User: How can a nanobody grip a surface where glutamines, which need hydrogen-bond partners, lie among greasy leucines and prolines? The target is UPF0125 protein IPMB12_04405 from Orbaceae.

Target sequence: MINIEVIYALPEQSYAQTLQVNEGCTIQDAITQSGILQQVHLELPPYAVGIWGRRAQLEDLVKDGDRIEIYRELLDDPKEIRRRRGVMKRK

Starting nanobody: QVQLQESGGGLVQAGGSLRLSCAASGSISSLSALGWYRQAPGKQRELVAVIARGGTNYADSVKGRFTISRDNAKNTVYLQMDSLRPEDTAVYYCNALKLSSSAKNYWGQGTQVTVSS

Predicted starting complex, target first:
């Protein structure tokens, strides 16, 4: 068993769960076991995930002490949005 | 496709125990997670407990007092609630989550738990 934290942070409210999972657990499995998706009605698959502030994939394995972060797909990465669309100022 | 029916709610004194049951109309072995959530008047629905393939998770407010379990042969999930407190008063909902091409939540109608001081 390993200990992890799953977080979904919004500007006015955040949701966090600490939990124990088996070794070999994926990010998707950890998020599912956390219960956060059901609580906030967040739909898969359009959300993005990360570990300690770095982008990750749902299939990646978690390690002991990982902090798994759920991001809103649309607004959580302004650099990625700007890079795709070229909408934001360049400087 | 999955219908959920809760039972076992009621009125109980603080410090008492209750066991909730949730019967599913279909096999629960294909579901990604099963859980209990609760909603007190004027509050948002909140996590109580989840059981998934890899294990369980509990809200901090219920750790050590509540236990989720399941019986796949009976298609039933349980919540054993011990050392009940007045702040545990809420409608308790059974949930099932199926992950496929999209997330699908199934909810029961709820059962009232009232804990008197």

Expert: It has to satisfy the polar groups it buries while covering nonpolar surface. Initially, the binder's CDR2 loop meets target Q17, Q33 and S34, its CDR3 reaches Q28, Q38 and L44, and its framework contributes too. Numbering runs sequentially along each chain, without an antibody scheme. All structures and edit effects here come from computational prediction, not measurement.

User: What does S102K+A103L do in the binder's CDR3?

Expert: It is expected to give a stronger binder, and becomes the working design. Binder A103 touched target L44, and the longer leucine reaches L37 as well. K102 has no lasting contact where serine grazed L44, so added hydrophobic burial at 103 is the likelier cause, though the edits are not separated.

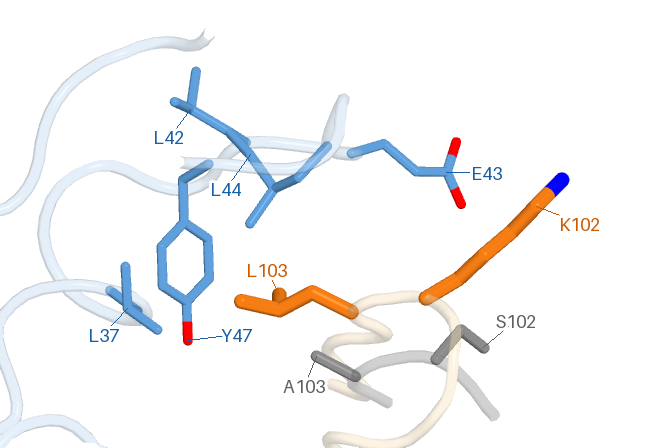
A103L+S102K near target L37, L42, E43 and L44, with old side chains gray, new ones orange and target residues blue. These views use one predicted model apiece and draw its polar contacts as dashes; the discussion ignores those that don't recur across predictions.

User: And A33Y+L97H?

Expert: This pair is predicted to be very harmful. Binder A33 in CDR1 skimmed target T32 and Q38, while L97 in CDR3 rested against Q38. The variant cannot be placed reliably, so crowding by the new rings is only a guess.

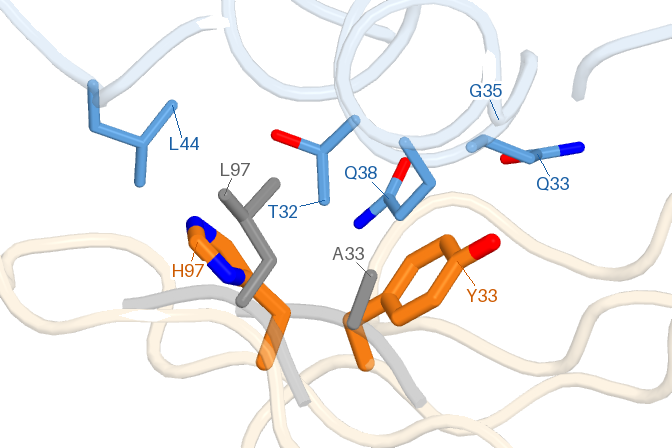
L97H+A33Y near target T32, Q33 and Q38.

User: What about G55S+L99Y?

Expert: A much weaker binder is expected. Binder Y99 contacts target Q28, as leucine did, and S55 still hydrogen-bonds to Q33. However, binder R53, T56 and N57 lose their polar links to target D29, Q33 and Q17, respectively. A side chain replacing glycine may unsettle CDR2.

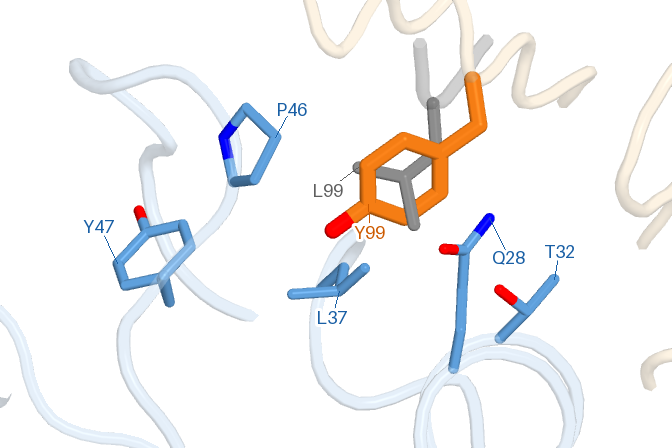
L99Y near target Q28, T32, L37 and P46.

User: How does S32D+R53L fare?

Expert: It is predicted to be harmless but no improvement, so the working design stays. Binder position 32 only brushes target T32, as serine or aspartate. Removing R53 from CDR2 ends its salt bridge with target D29, suggesting that this charge pair is dispensable, perhaps because water competes for it.

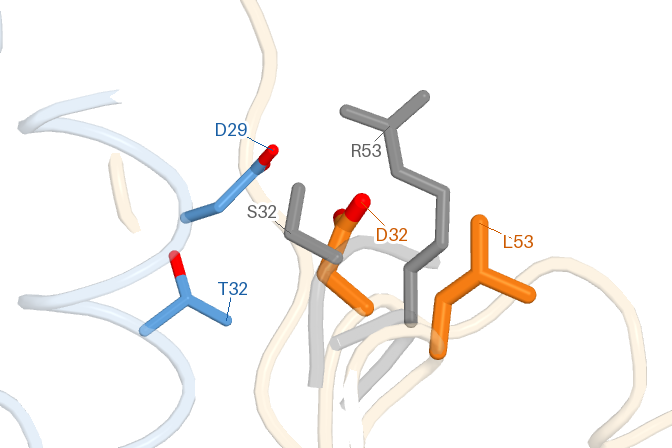
S32D+R53L near target D29 and T32.

User: Suppose the edits are A52L+G55K+L99W.

Expert: That design is expected to bind far more weakly. Binder A52 and the G55 backbone sat against target Q33, with L99 on Q28. All three side chains grow and may not fit, but no trustworthy pose emerges to show which matters.

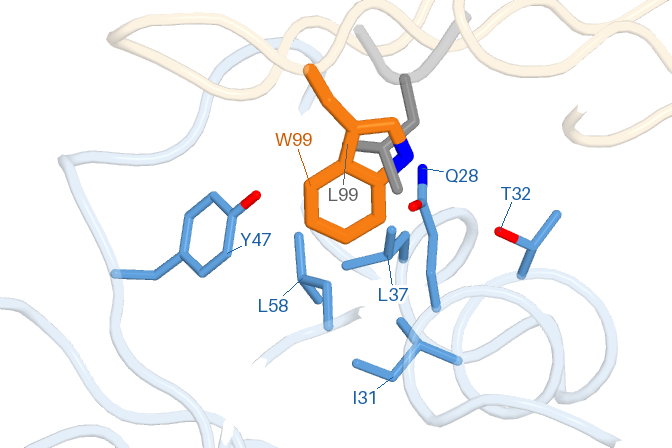
L99W near target Q28, T32, L37 and L58.

User: What happens with S32F+N105E?

Expert: The prediction is a large harmful effect. Binder S32 lay at the edge of target T32, and N105 in CDR3 leaned on Q38. A bulky ring or a new charge could be responsible, but the variant's placement is too uncertain to say.

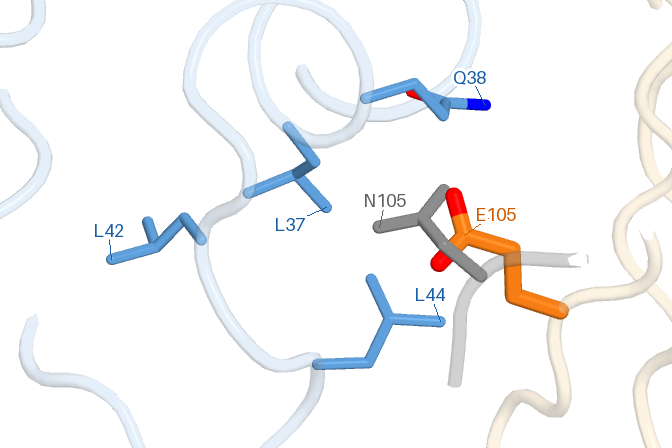
N105E near target L37, Q38 and L42.

User: And N95L+L99T, both in CDR3?

Expert: These should make a much weaker binder, according to the model. Binder L95 still contacts target Q38 but lacks asparagine's polar amide, and the short T99 hardly reaches Q28. Binder N105 gains a hydrogen bond to Q38, which apparently does not compensate.

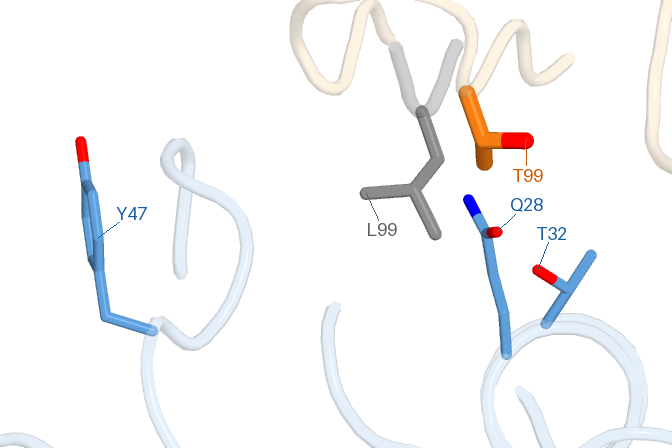
L99T near target Q28, T32 and Y47.

User: What about G54S+L99F?

Expert: The pair is predicted to be helpful, and joins the working design. Binder G54 only grazed target N22 and Q33, whereas serine hydrogen-bonds to Q33 and the D29 backbone. Binder F99 extends beyond target Q28 onto L37, P45, P46 and L58, a nonpolar patch well suited to a phenyl ring. Either edit could supply the gain. Tyrosine did not engage that patch, perhaps because of its hydroxyl or the accompanying G55S.

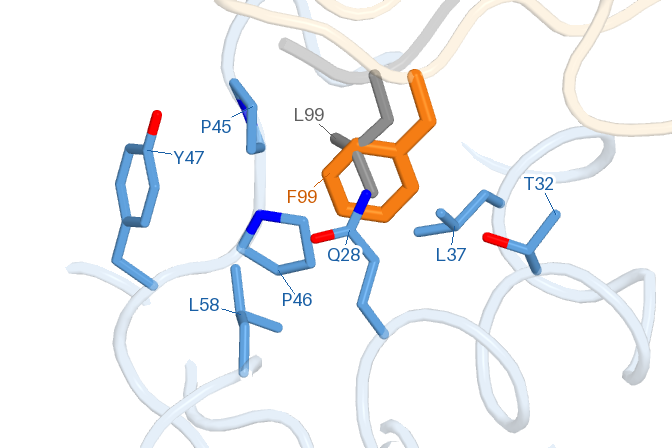
L99F near target Q28, L37, P45, P46 and L58.

User: How does S54N+F99V+N105D compare?

Expert: It is expected to be a weaker binder. Binder N54 loses serine's hydrogen bonds, V99 retains only target Q28, and D105 gives up a hydrogen bond to the target L37 backbone. That last loss makes chemical sense, since aspartate lacks asparagine's donor group.

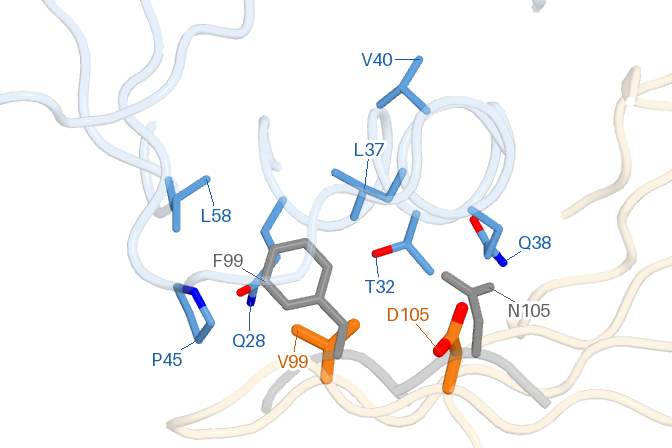
F99V+N105D near target Q28, L37, Q38 and P45.

User: What does A52G+L97H do?

Expert: It is predicted to be severely harmful. Without its methyl group, binder position 52 nearly loses touch with target Q33. H97 hydrogen-bonds to target Q38 but abandons leucine's contact with L37. Framework Y37 and Q44 also lose hydrogen bonds to target G35 and Q13, suggesting that the whole binder shifts.

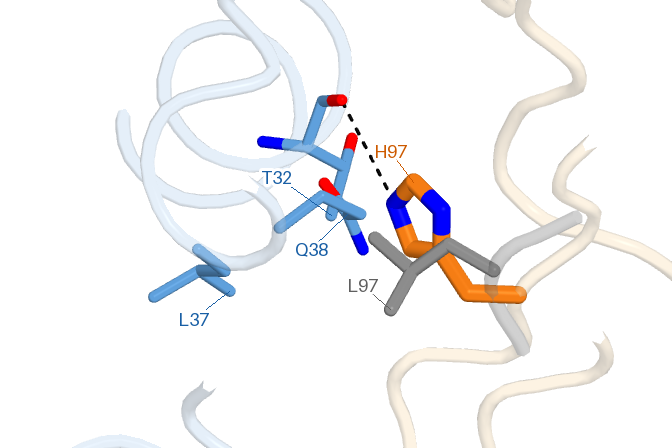
L97H near target T32, L37 and Q38.

User: And G55R+N57D+N105S?

Expert: Expect a far weaker binder, with no dependable modelled pose. Binder G55 lay beside target Q33, N57 hydrogen-bonded to Q17 and the S34 backbone, and N105 to the L37 backbone. Losing both amides while adding charges to CDR2 plausibly disrupts this network.

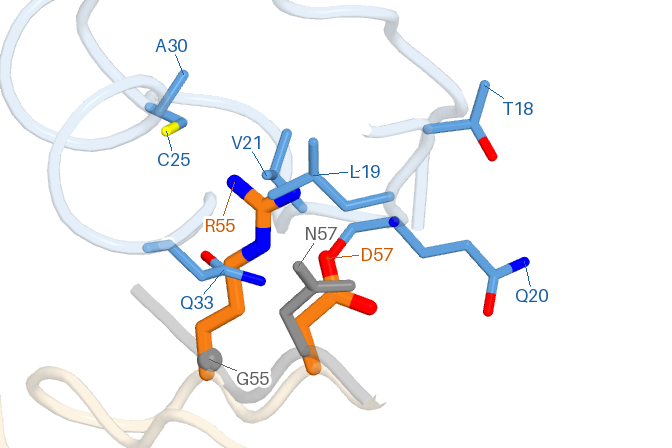
N57D+G55R laid onto the earlier design's pose, near target T18, L19, V21 and Q33.

User: What comes of G55P+L97M?

Expert: The combination is predicted to be highly harmful. Binder P55 gains contacts with target M1, V21 and N22, but neighbouring S54 and T56 lose their hydrogen bonds to Q33. Proline's rigid ring may reshape the loop. Binder M97, meanwhile, trades target L37 for T32.

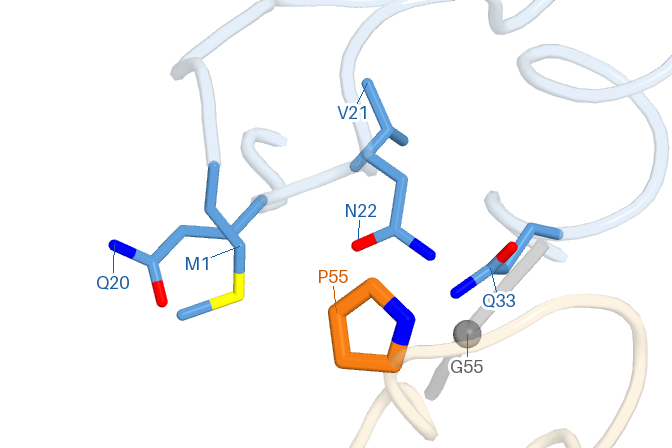
G55P near target M1, V21, N22 and Q33.

User: What about N57Q+N95G+F99T?

Expert: A much weaker binder is the expected result. The longer binder Q57 keeps target Q17 but bonds to the backbone of T18 instead of S34. G95 scarcely meets target Q38, and T99 exchanges the nonpolar patch for a hydrogen bond to Q28. The new polar bonds seem poor replacements for buried surface.

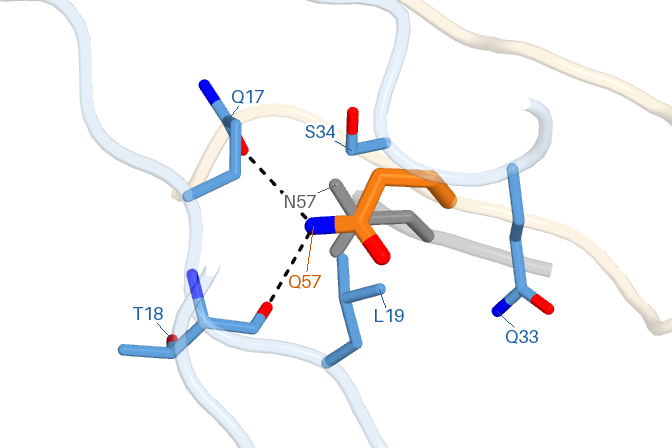
N57Q near target Q17, T18, Q33 and S34.

User: How about V50I+S54L in CDR2?

Expert: These edits are predicted to be harmful. Binder I50 contacts target Q33, as valine did. L54 lies against target C25 and D29 but cannot reproduce serine's hydrogen bonds. Binder L47 and N57 also lose their links to target Q17, so the added bulk may displace this side of the interface.

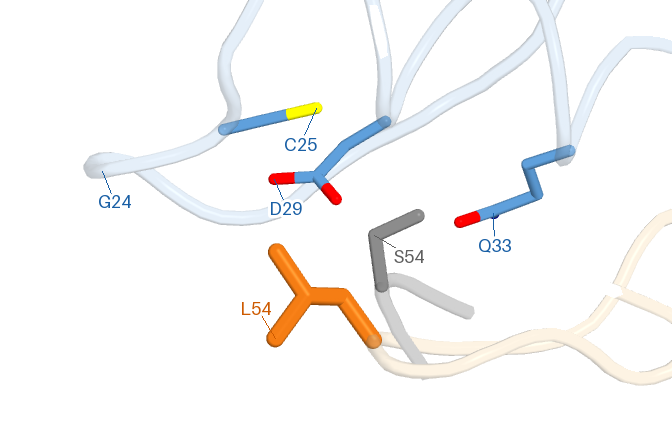
S54L near target C25, D29 and Q33.

User: And S54E+G55P+S100K?

Expert: This design is expected to bind more weakly. Binder E54 and P55 make new contacts around target V21 and N22, but the glutamate sits near D29, where like charges probably repel. Binder A52 loses target Q33, and K100 finds no stable partner where serine skimmed P45 and Y47.

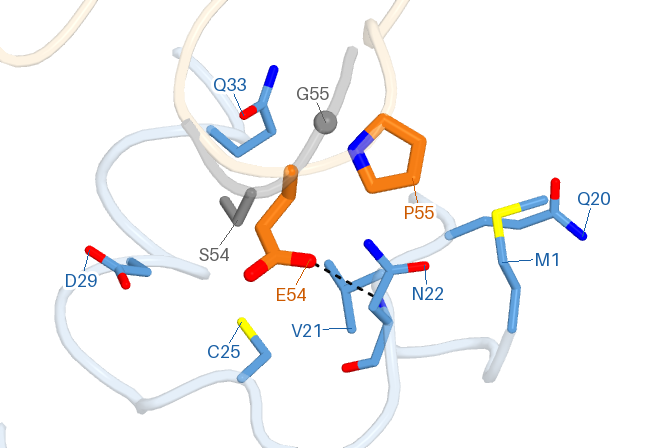
S54E+G55P near target V21, N22, D29 and Q33.

User: What is the effect of S100V+N105A?

Expert: It is predicted to be very harmful. Neither new side chain holds on to the target, so binder N105's links to target L37 and Q38 vanish. Binder F99 also loses target L37 and P46, and L103 loses its backbone bond to E43. The asparagine may brace CDR3, although valine could also distort it.

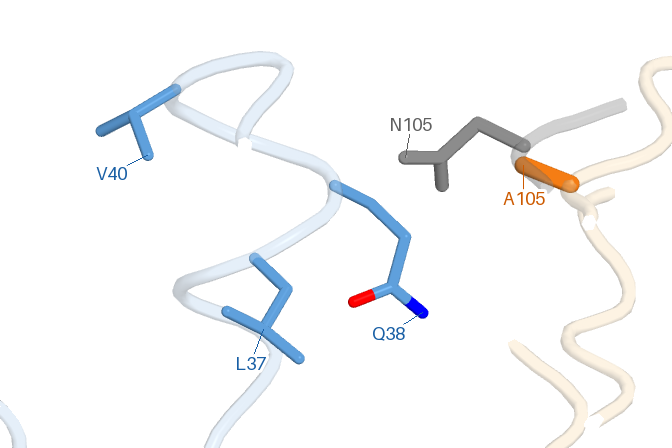
N105A near target L37, Q38 and V40.

User: What about A33V+F99L+K102N?

Expert: The model points to a far weaker binder. Binder V33 now presses against target T32, and L99 contacts T32 instead of the patch phenylalanine covered. Position 102 stays peripheral. Binder L97 and L103 lose target L37 and L42, respectively, suggesting a looser CDR3.

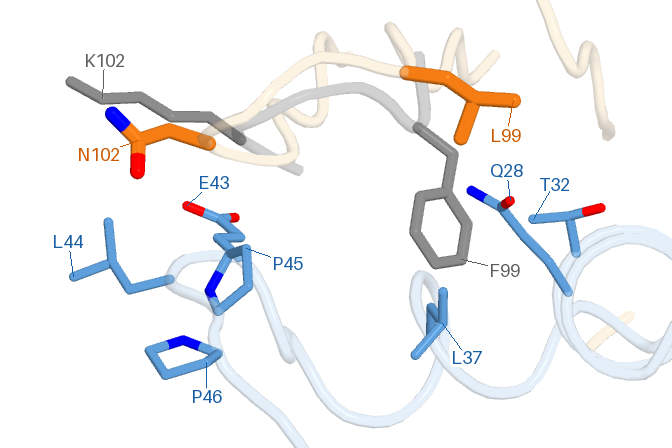
F99L+K102N near target T32, L37, E43 and P45.

User: How does L31I+S100G+S101T fare?

Expert: It is expected to be a stronger binder, and becomes the working design. Binder position 31 in CDR1 has no persistent target contact before or after. G100 only brushes target P45, and T101 skims L44 and P45 as serine did. The contacts do not explain the gain, though glycine might ease the turn beside F99.

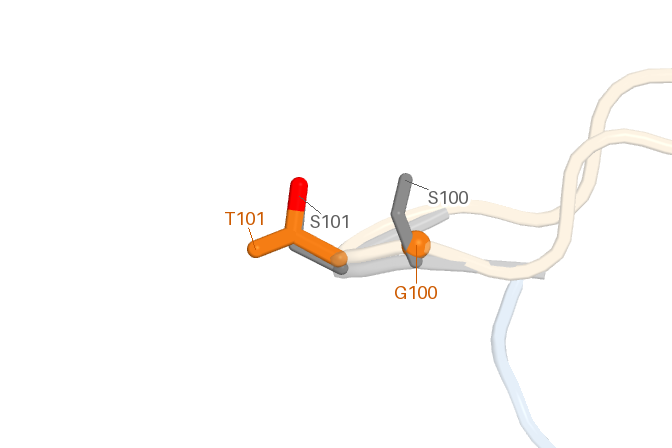
S101T+S100G, with no target residue close enough to be drawn.

User: Which design is best overall?

Expert: The one carrying L31I+G54S+L99F+S100G+S101T+S102K+A103L. It is predicted to be a much stronger binder than the start, with a confidently modelled interface.

Final nanobody: QVQLQESGGGLVQAGGSLRLSCAASGSISSISALGWYRQAPGKQRELVAVIARSGTNYADSVKGRFTISRDNAKNTVYLQMDSLRPEDTAVYYCNALKFGTKLKNYWGQGTQVTVSS

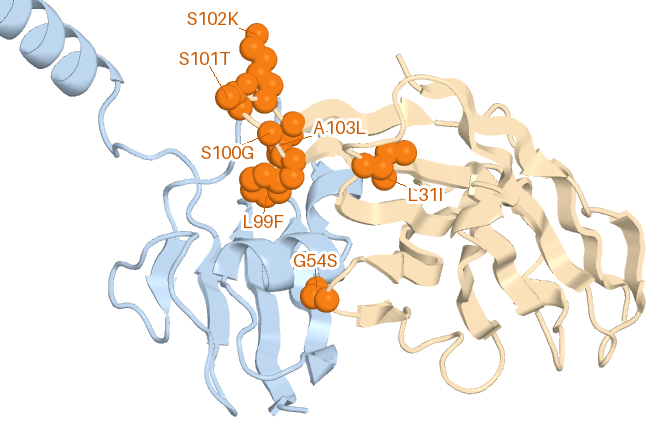
The final complex, with the target pale blue, the binder pale orange and side chains that differ from the start as orange spheres.

User: What does this target want from a binder?

Expert: The predictions favor hydrophobic CDR3 side chains flanked by polar anchors, though the edits always came in groups, so individual roles are inferred. Binder F99 covers target Q28, L37, P45, P46 and L58. Binder L103 covers target L37, L42, L44 and P45, and pairs backbones with E43, while binder L97 lies over target L37 and Q38.

Around target Q38, the favored arrangement keeps binder N95 and N105, with framework Y37 and W107. Around target Q33, it is a compact CDR2: V50 and A52 for close contact, and the S54 hydroxyl and the G55 and T56 backbones for hydrogen bonds. The amide of binder N57 links target Q17 and S34.

The predictions argue against replacing binder G55, L97 or N105, shrinking F99, enlarging A33, or putting a larger or acidic side chain at 54 beside target D29. They also disfavor new contacts that come at the expense of the existing hydrogen bonds and hydrophobic cover.